# A helical minibinder against bacterial cysteine dioxygenase

Target, a bacterial cysteine dioxygenase: MKTKKEHAAIPQDLESLISALSEGERTTYNHLMHAIKFTPTILEKYASWSDTCYTRNCIVDTEKYELILICWCAGQATPIHDHDGEECWVKVISGAFKETIYKADDIGILQFERMGISNVNEVTYMKDFMGFHTLENISGEKCMSLHLYAKPIRKCRVFDVESETFADKQLGYDTRA

Starting minibinder, 73 residues: MSRRRSGSSSSRRRRRRLIRRLTRRYLNALGMILASAEFLPNPALRDYFINAIRKNIALAERLARRLIAALRQ

Here is the predicted structure of the unmutated complex.
Amino acid sequence: MKTKKEHAAIPQDLESLISALSEGERTTYNHLMHAIKFTPTILEKYASWSDTCYTRNCIVDTEKYELILICWCAGQATPIHDHDGEECWVKVISGAFKETIYKADDIGILQFERMGISNVNEVTYMKDFMGFHTLENISGEKCMSLHLYAKPIRKCRVFDVESETFADKQLGYDTRA
Amino acid sequence: MSRRRSGSSSSRRRRRRLIRRLTRRYLNALGMILASAEFLPNPALRDYFINAIRKNIALAERLARRLIAALRQ
């Protein structure tokens, strides 16, 4: 017979995903994020757009996990940053994203490691030891990504290219559910 | 009589860090060029990555000139 994980229905909508995340263990998160196939329409009520910066739109913010929708106008990108030691899954909802990964060397200078492209329904996973990254909307149009953090992040380190130093950044939301 | 004063030692440390920083940025630009080239066979991504390559070549040229200047004094 099938395992408990094989018995779990694949979430077909956001409410079902939230229920599965809230009821499940952290060990189910990777499977859930890979299994879902959401269209932008399902997430539209959480979306917001800014011509000057991508937006962080809170869907769930609990002590257990954080689920946010990020909306990106064409060409918008994050700075080089980390995730305050927390695990993150990024699911591409629409468009295409470039991820660039850096590691700090033994004196704190960033070294380019690799670059990859993620297309719709692909998932990227970040954990603290994997370093710093950027994420950029390269699709030429508005796009969306769904981000799951295994614990909420309230701050991260951002690399300031001009000063070539790290700074702490407090993280907030552009909208809340 | 010591040739190494506090200001002179501080100045040399700043130069060494500048050279290391410029070298790392130069190598990162080369890494970005190499990584970008792998996507050129994909027509949907080709123009984006050609532009990324051109930008990183220009950056690498500027960084190399700054490195040469820093090495000369």
């Amino acid at each position: 017979m099938k395992t408990k994980k094989e018995h779990a229905a694949i979430p077909q909508d956001l409410e079902s995903l939230i229920s599965a995340l809230s009821e499940g263990e952290r060990t189910t998160y990777n499977h859930l994020m890979h299994a879902i196939k959401f269209t932008p329409t399902i997430l539209e009520k959480y979306a917001s757009w800014s011509d000057t910066c991508y937006t962080r739109n809170c869907i769930v913010d609990t002590e257990k996990y954080e689920l946010i929708l990020i909306c990106w106008c064409a060409g918008q990108a994050t700075p080089i940053h980390d995730h305050d030691g927390e695990e993150c899954w990024v699911k591409v909802i629409s468009g295409a994203f470039k991820e660039t990964i850096y590691k700090a060397d033994d004196i704190g200078i960033l070294q380019f490691e690799r670059m990859g492209i993620s297309n719709v329904n692909e998932v990227t996973y970040m954990k603290d030891f994997m370093g710093f990254h950027t994420l950029e909307n390269i699709s030429g149009e508005k796009c969306m990504s769904l981000h799951l953090y295994a614990k909420p992040i309230r701050k991260c380190r951002v690399f300031d290219v001009e000063s070539e130093t790290f700074a702490d950044k407090q993280l907030g939301y552009d909208t809340r559910a | 009589m010591s040739r190494r004063r506090s200001g002179s030692s501080s100045s040399r440390r700043r130069r060494r860090r500048l050279i290391r920083r410029l070298t790392r940025r130069y190598l990162n630009a080369l890494g970005m060029i190499l990584a970008s080239a792998e996507f050129l066979p994909n027509p949907a991504l080709r123009d984006y990555f050609i532009n990324a390559i051109r930008k990183n070549i220009a950056l690498a040229e500027r960084l190399a000139r700054r490195l040469i200047a820093a090495l000369r004094q």

The site was formed mainly by target strands and their adjoining loops. Binder helix 1 ran from target I107 past F112 to M115 and I117, with its R21 and R25 reaching target E164. Helix 2 met the surface around target K98, E136 and I138. Every structure and outcome described here was computed, and no binding was measured. A script chose the mutations, and each variant was built on and compared with the running best.

## The surfaces around target F112 and K98

The first variant was R17->Y + M32->L. Binder R17 had only grazed target I107, while M32 lay against target T100 and F112. The modelled interface improved, and both mutations were carried forward. Y17 rested on target I107 and I109, and L32 kept F112 but gave up T100. An aromatic ring offers isoleucines a broad nonpolar face, which may explain the gain, although neither mutation was tested alone.

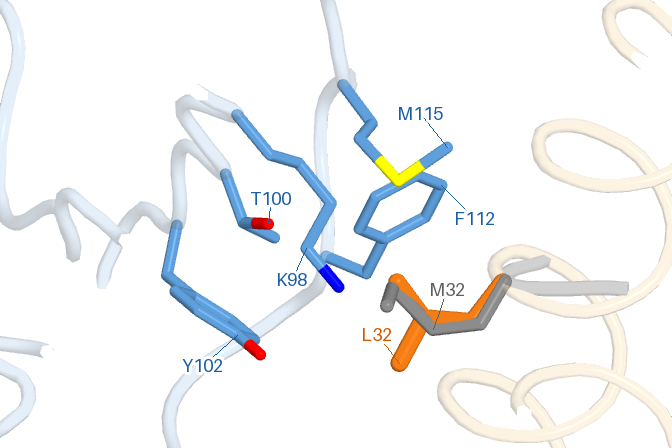
M32->L near target T100, F112 and M115, with the old side chain in gray, the new one in orange and target residues in blue. These views use one predicted model apiece and draw its polar contacts as dashes; some don't hold up in repeat predictions, and the text doesn't count them.

Next came L32->M + Y48->R + F49->H. Binder L32 touched target F112; Y48 hydrogen-bonded to target K98 and E136 and lay against I138; F49 covered target K98, M115 and I117. The modelled interface deteriorated sharply. M32 added target M115 and R48 formed a salt bridge with E136, but R48 lost K98 and H49 merely brushed it. The new ion pair apparently could not make up for the lost aromatic packing.

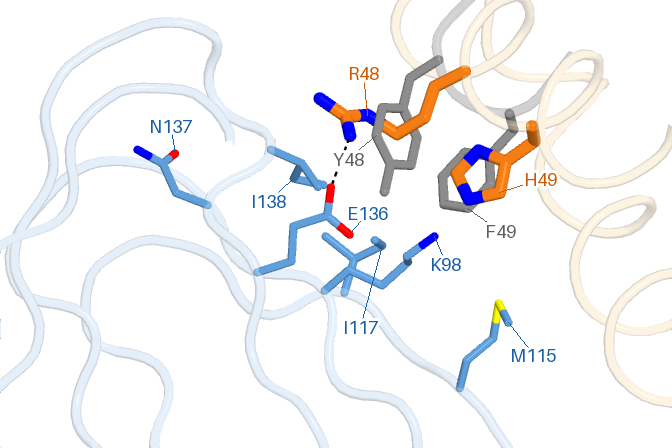
Y48->R + F49->H beside target K98, M115, I117, E136 and I138.

## The target's I109–I117 stretch and its flanks

R24->Q + F39->K altered binder residues that had lain against target I109, L110 and Q111, and against target M115 and I117, respectively. A large deterioration followed, and the binder could no longer be placed reliably in the model. Lysine may have been a poor substitute for a ring on a nonpolar patch, but no contacts were available to check this.

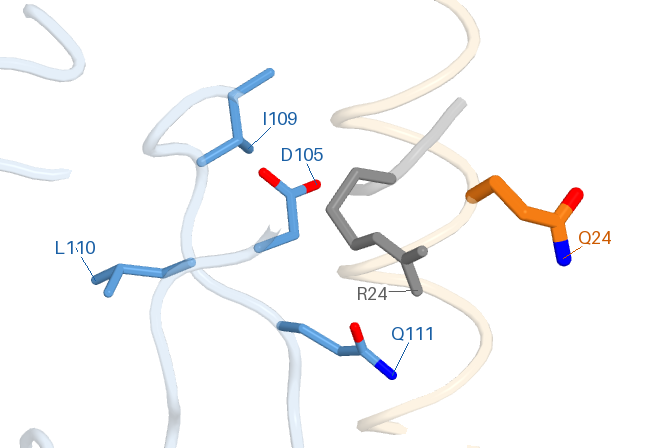
R24->Q near target I109, L110 and Q111, superimposed on the earlier design's pose.

In G31->Y + Y48->M, the binder glycine had scarcely reached target F112, and the tyrosine had engaged target K98, E136 and I138. The modelled interface deteriorated greatly, leaving no trustworthy pose. Methionine cannot reproduce the hydroxyl's hydrogen bonds, and a ring in place of glycine might have crowded F112.

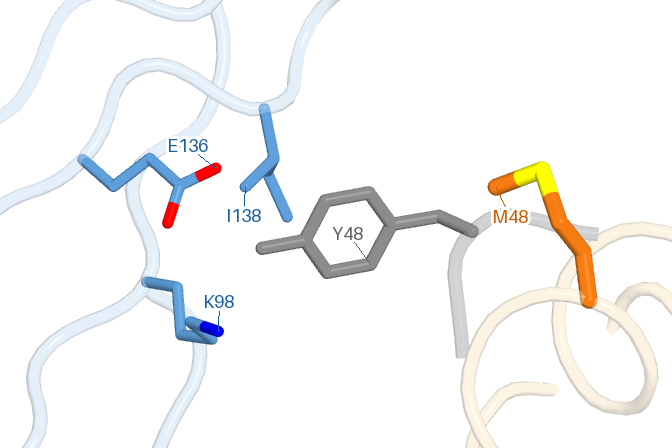
Y48->M near target K98, E136 and I138, overlaid on the earlier design's pose.

R21->P + N28->R + F49->M involved both helices. Binder R21 touched target I109 and paired with E164, N28 hydrogen-bonded to the backbone of target L110 and F112, and F49 covered target K98, M115 and I117. The deterioration was again large, with the binder's position uncertain. Proline disrupts helices, and arginine is much longer than the amide that had reached the target backbone, so several causes were plausible.

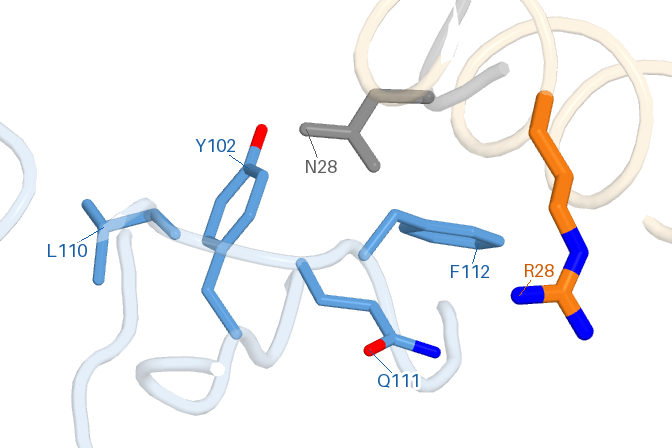
N28->R near target L110, Q111 and F112, superimposed on the earlier design's pose.

R21->I + R24->K replaced the binder arginine paired with target E164 and the one lying along target I109, L110 and Q111. The modelled interface deteriorated severely, and no dependable arrangement emerged. Isoleucine cannot form a salt bridge, and lysine keeps arginine's charge without its flat guanidinium group; either difference could have mattered.

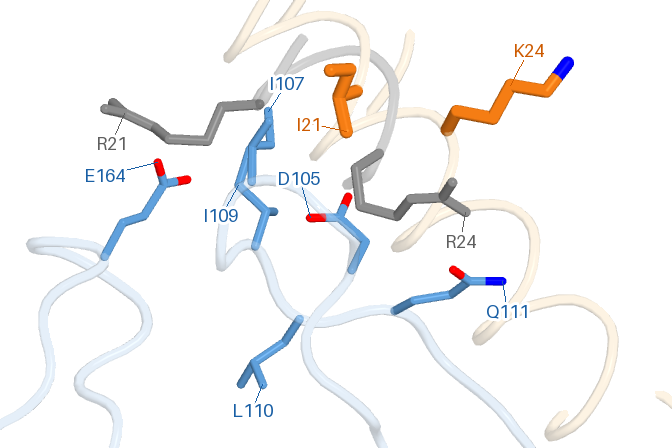
R21->I + R24->K near target I109, L110, Q111 and E164, overlaid on the earlier design's pose.

The following variant was Y17->W + N28->K + Y48->K. These binder positions had supplied, in turn, packing on target I107 and I109, hydrogen bonds to the backbone of target L110 and F112, and bonds to target K98 and E136. The modelled interface deteriorated markedly and lacked a reliable pose. K28 may have been unable to mimic the short amide, and K48 would have brought a like charge toward target K98.

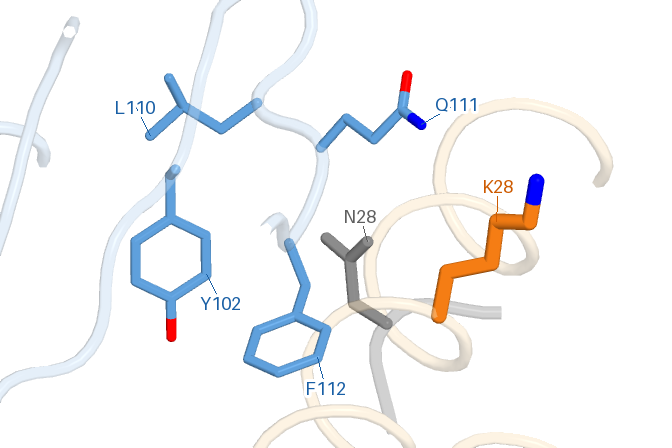
N28->K near target L110, Q111 and F112, superimposed on the earlier design's pose.

L32->R + A64->L changed the binder leucine resting on target F112 and a helix 2 alanine with no consistent target contact. This brought a large deterioration, with no credible placement of the binder. A charge beside F112 may have been costly to bury, though the larger L64 could also have disturbed the binder's own packing.

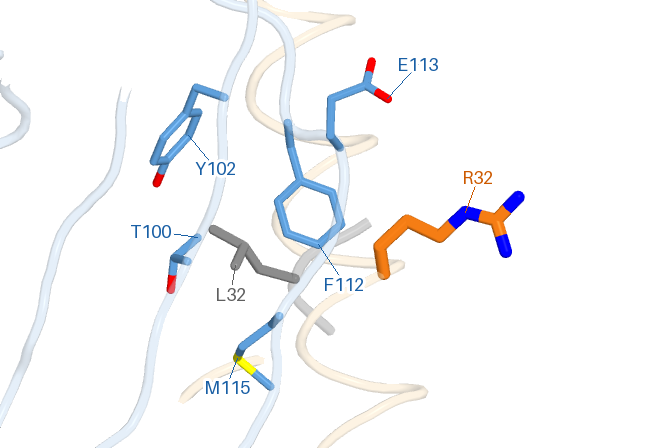
L32->R near target T100, F112 and M115, overlaid on the earlier design's pose.

With F39->Y + Y48->Q, the residues replaced were the binder ring on target M115 and I117 and the ring meeting target K98, E136 and I138. The modelled interface deteriorated steeply, and the pose was unresolved. Glutamine can hydrogen-bond but lacks tyrosine's reach and flat surface, which offered one explanation; the added hydroxyl at position 39 offered another.

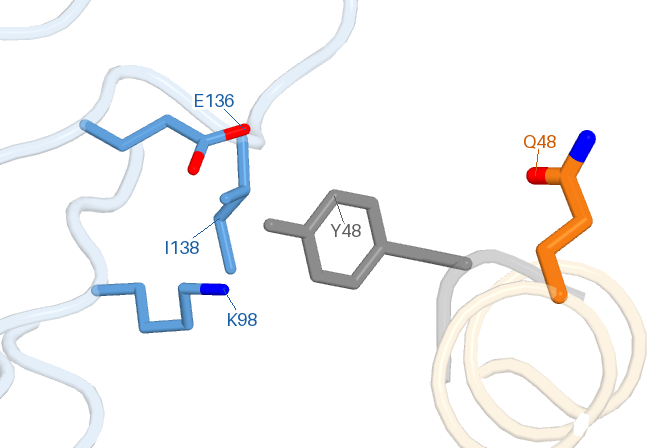
Y48->Q near target K98, E136 and I138, superimposed on the earlier design's pose.

## The binder's loop and its flanking helices

R24->Q + L45->H + A52->E spanned the interface. Binder R24 lay along target I109, L110 and Q111, loop residue L45 only skimmed target I117 and I138, and A52 had no lasting target contact. The modelled interface improved, and this variant became the running best, retaining Y17 and L32. Q24 touched target I109 and hydrogen-bonded to Q111, H45 settled against I117 and I138, and E52 formed a salt bridge with K98. Elsewhere, binder R20 gained a salt bridge with target D105, and F39 reached target G116. The added polar pairings and closer loop packing may all have contributed. Because Q24 was accommodated here, F39->K became the likelier cause of the earlier deterioration with R24->Q + F39->K.

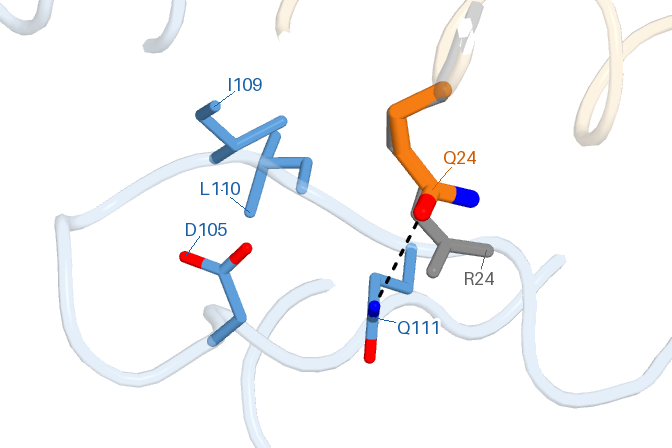
R24->Q beside target D105, I109, L110 and Q111.

Y17->R + L32->M + F49->Y restored two starting residues and added a hydroxyl to a ring. Binder Y17 had rested on target I107 and I109, L32 on target F112, and F49 on target K98, M115 and I117. The modelled interface deteriorated considerably. R17 made no persistent contact and Y49 lost target K98, although M32 spread over target T100, F112 and M115. Binder F39 also left target G116 and I117, and R25 stopped packing against target E164. Losses toward both ends of the site probably outweighed the methionine's wider reach.

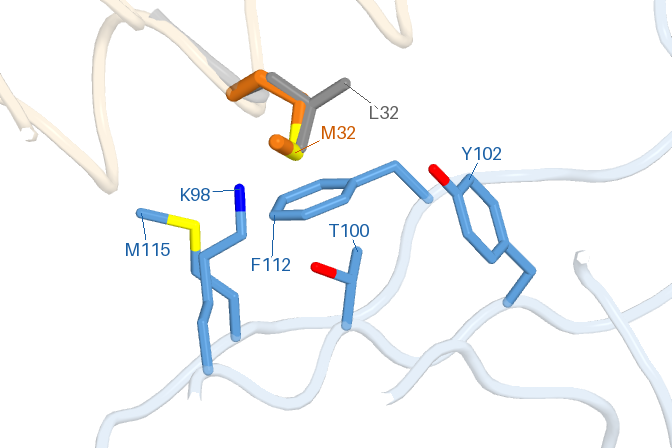
L32->M beside target T100, F112 and M115.

In Y17->S + F39->I + H45->I, the binder's original rings had covered target I107 and I109, target M115 through I117, and target I117 and I138, respectively. The result was a large deterioration of the modelled interface. S17 had no stable contact, I39 lost target G116, and I45 kept only target I117. Reduced coverage was the likely reason, particularly where serine left the target's isoleucines without a ring.

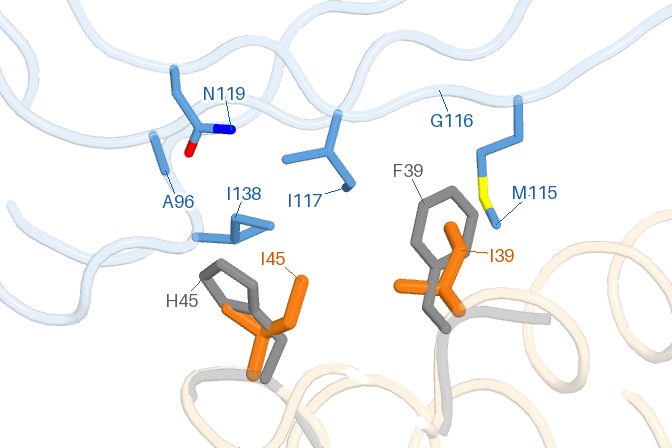
F39->I + H45->I beside target M115, G116, I117 and I138.

Y48->W + F49->L targeted the binder's adjacent aromatics, which shared target K98 and between them touched target M115, I117, E136 and I138. The modelled interface deteriorated, though less drastically than in the preceding variant. W48 still lay on target K98 and I138 but without the hydrogen bonds, and L49 retained only target I117. Binder L32 gained target M115 and H45 hydrogen-bonded to target N119, while R25 lost its packing on target E164. Nonpolar bulk alone seemed insufficient to replace this pair.

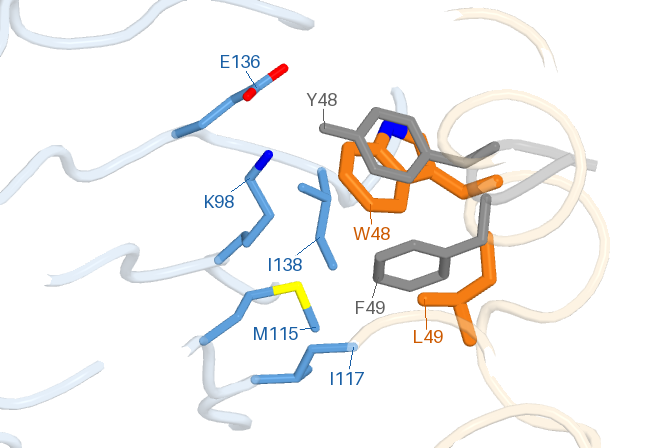
Y48->W + F49->L beside target K98, M115, I117, E136 and I138.

## Polar contacts and the patch around target I117

R25->K + F39->E exchanged a binder arginine paired with target E164 and the ring covering target M115, G116 and I117. The modelled interface was essentially unchanged, and the running best was retained. K25 preserved the salt bridge, and E39 still touched target M115 and I117, although binder A35 lost target F112. Position 39 could therefore carry a charge in this context; the contacts did not explain why glutamate was tolerated when the lysine-containing variant had fared so poorly.

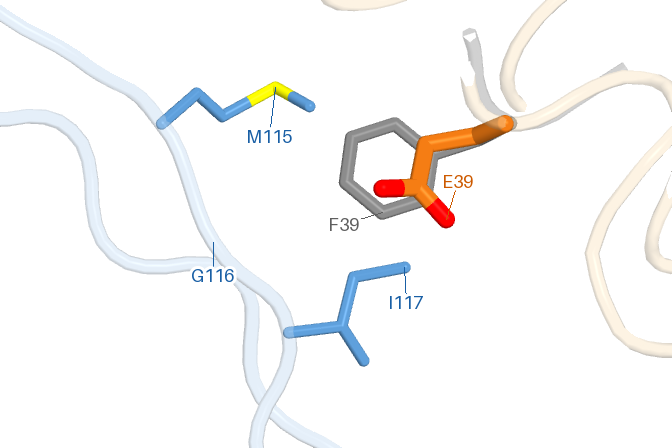
F39->E beside target M115, G116 and I117.

N28->Q + F39->Y lengthened the binder amide bonded to the backbone of target L110 and F112 and added a hydroxyl to the ring on target M115 through I117. Here the modelled interface deteriorated substantially. Q28 reached target Y102 and kept the bond to L110 but lost that to F112, while Y39 lost target G116. Since E39 had also lacked G116 without evident cost, the altered backbone bonding was the more likely cause, though it was not isolated.

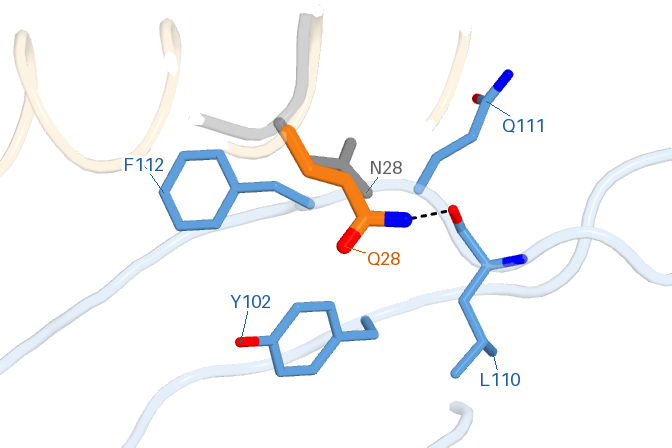
N28->Q beside target Y102, L110, Q111 and F112.

H45->I + F49->D replaced the binder histidine on target I117 and I138 and the phenylalanine on target K98, M115 and I117. The modelled interface deteriorated heavily. I45 held only target I117, D49 had no sustained contact, and binder A35 lost target F112. Despite the nearby target K98, aspartate formed no salt bridge, and it was probably too short and polar to cover this surface.

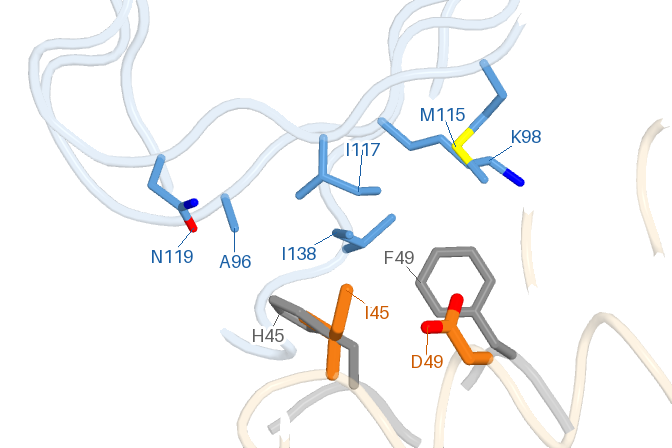
H45->I + F49->D beside target K98, M115, I117 and I138.

H45->I + E52->Y paired the same loop mutation, at the contact with target I117 and I138, with replacement of the binder glutamate bridging to target K98. The modelled interface held roughly steady, so neither mutation was adopted. I45 only grazed target I138, and Y52 hydrogen-bonded to K98. A neutral partner for that lysine appeared adequate, and the tolerance of I45 pointed to D49 as the main liability in the previous variant.

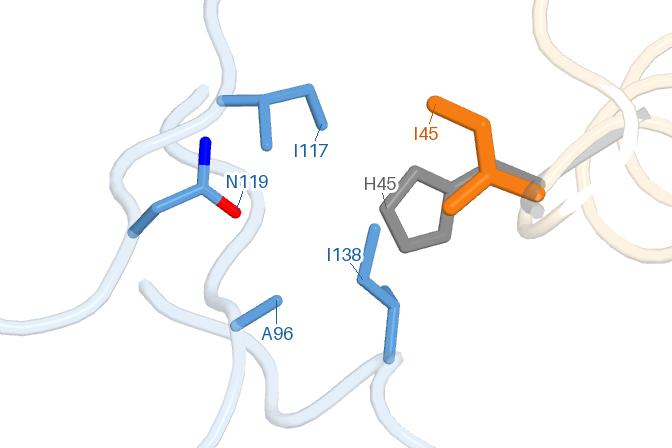
H45->I beside target A96, I117, N119 and I138.

R25->N + N28->Q + H45->I altered the binder's salt bridge from position 25 to target E164, its hydrogen bonds to the backbone of target L110 and F112, and its loop contact with target I117 and I138. A large deterioration left the binder without a reliable position. Given that I45 had been tolerated, the lost charge at 25, the longer amide at 28, or both were probably responsible.

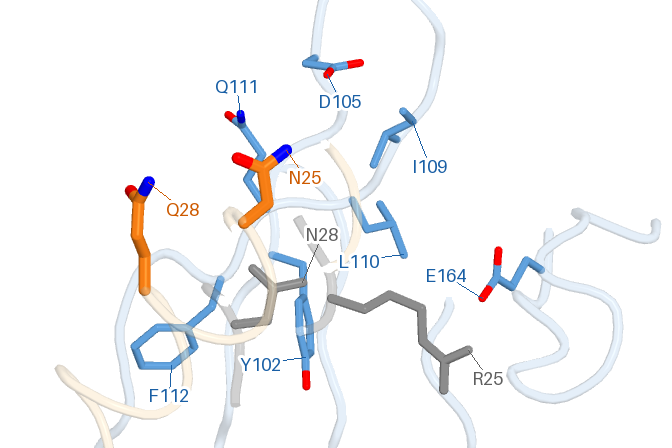
R25->N + N28->Q near target L110, Q111, F112 and E164, overlaid on the earlier design's pose.

## The interface as a whole

The best design overall carried R17->Y + R24->Q + M32->L + L45->H + A52->E. Its interface was modelled with confidence and was greatly improved over the start.

Final sequence: MSRRRSGSSSSRRRRRYLIRRLTQRYLNALGLILASAEFLPNPAHRDYFINEIRKNIALAERLARRLIAALRQ

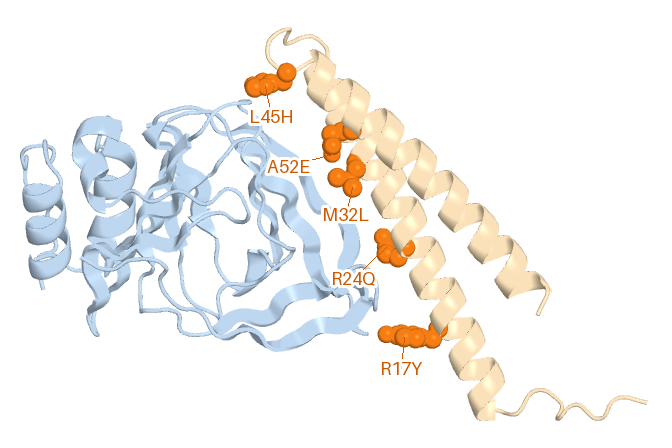
The final complex, with the target in pale blue, the binder in pale orange and side chains differing from the start as orange spheres.

The predictions favored an asparagine at binder position 28, hydrogen-bonded to the backbone of target L110 and F112, and two aromatics on helix 2: Y48, bonding to target K98 and E136, and F49, covering target K98, M115 and I117. Every variant that replaced one of these deteriorated, although always with other mutations present. Along helix 1, the preferred design placed tyrosine at 17 over target I107 and I109, glutamine at 24 beside target Q111, and leucine at 32 and alanine at 35 against target F112. Positive residues at 20, 21 and 25 met target D105, D106 and E164, with lysine an acceptable alternative at 25.

There was more latitude around the loop. F39, H45 and E52 were retained, but variants with glutamate at 39, or with isoleucine at 45 and tyrosine at 52, were predicted to perform similarly. The predictions disfavored variants that lengthened residue 28, replaced the helix 2 aromatics even with similar side chains, gave up the ring at 17, removed the charges facing target E164, or put a positive charge at 32 or 39.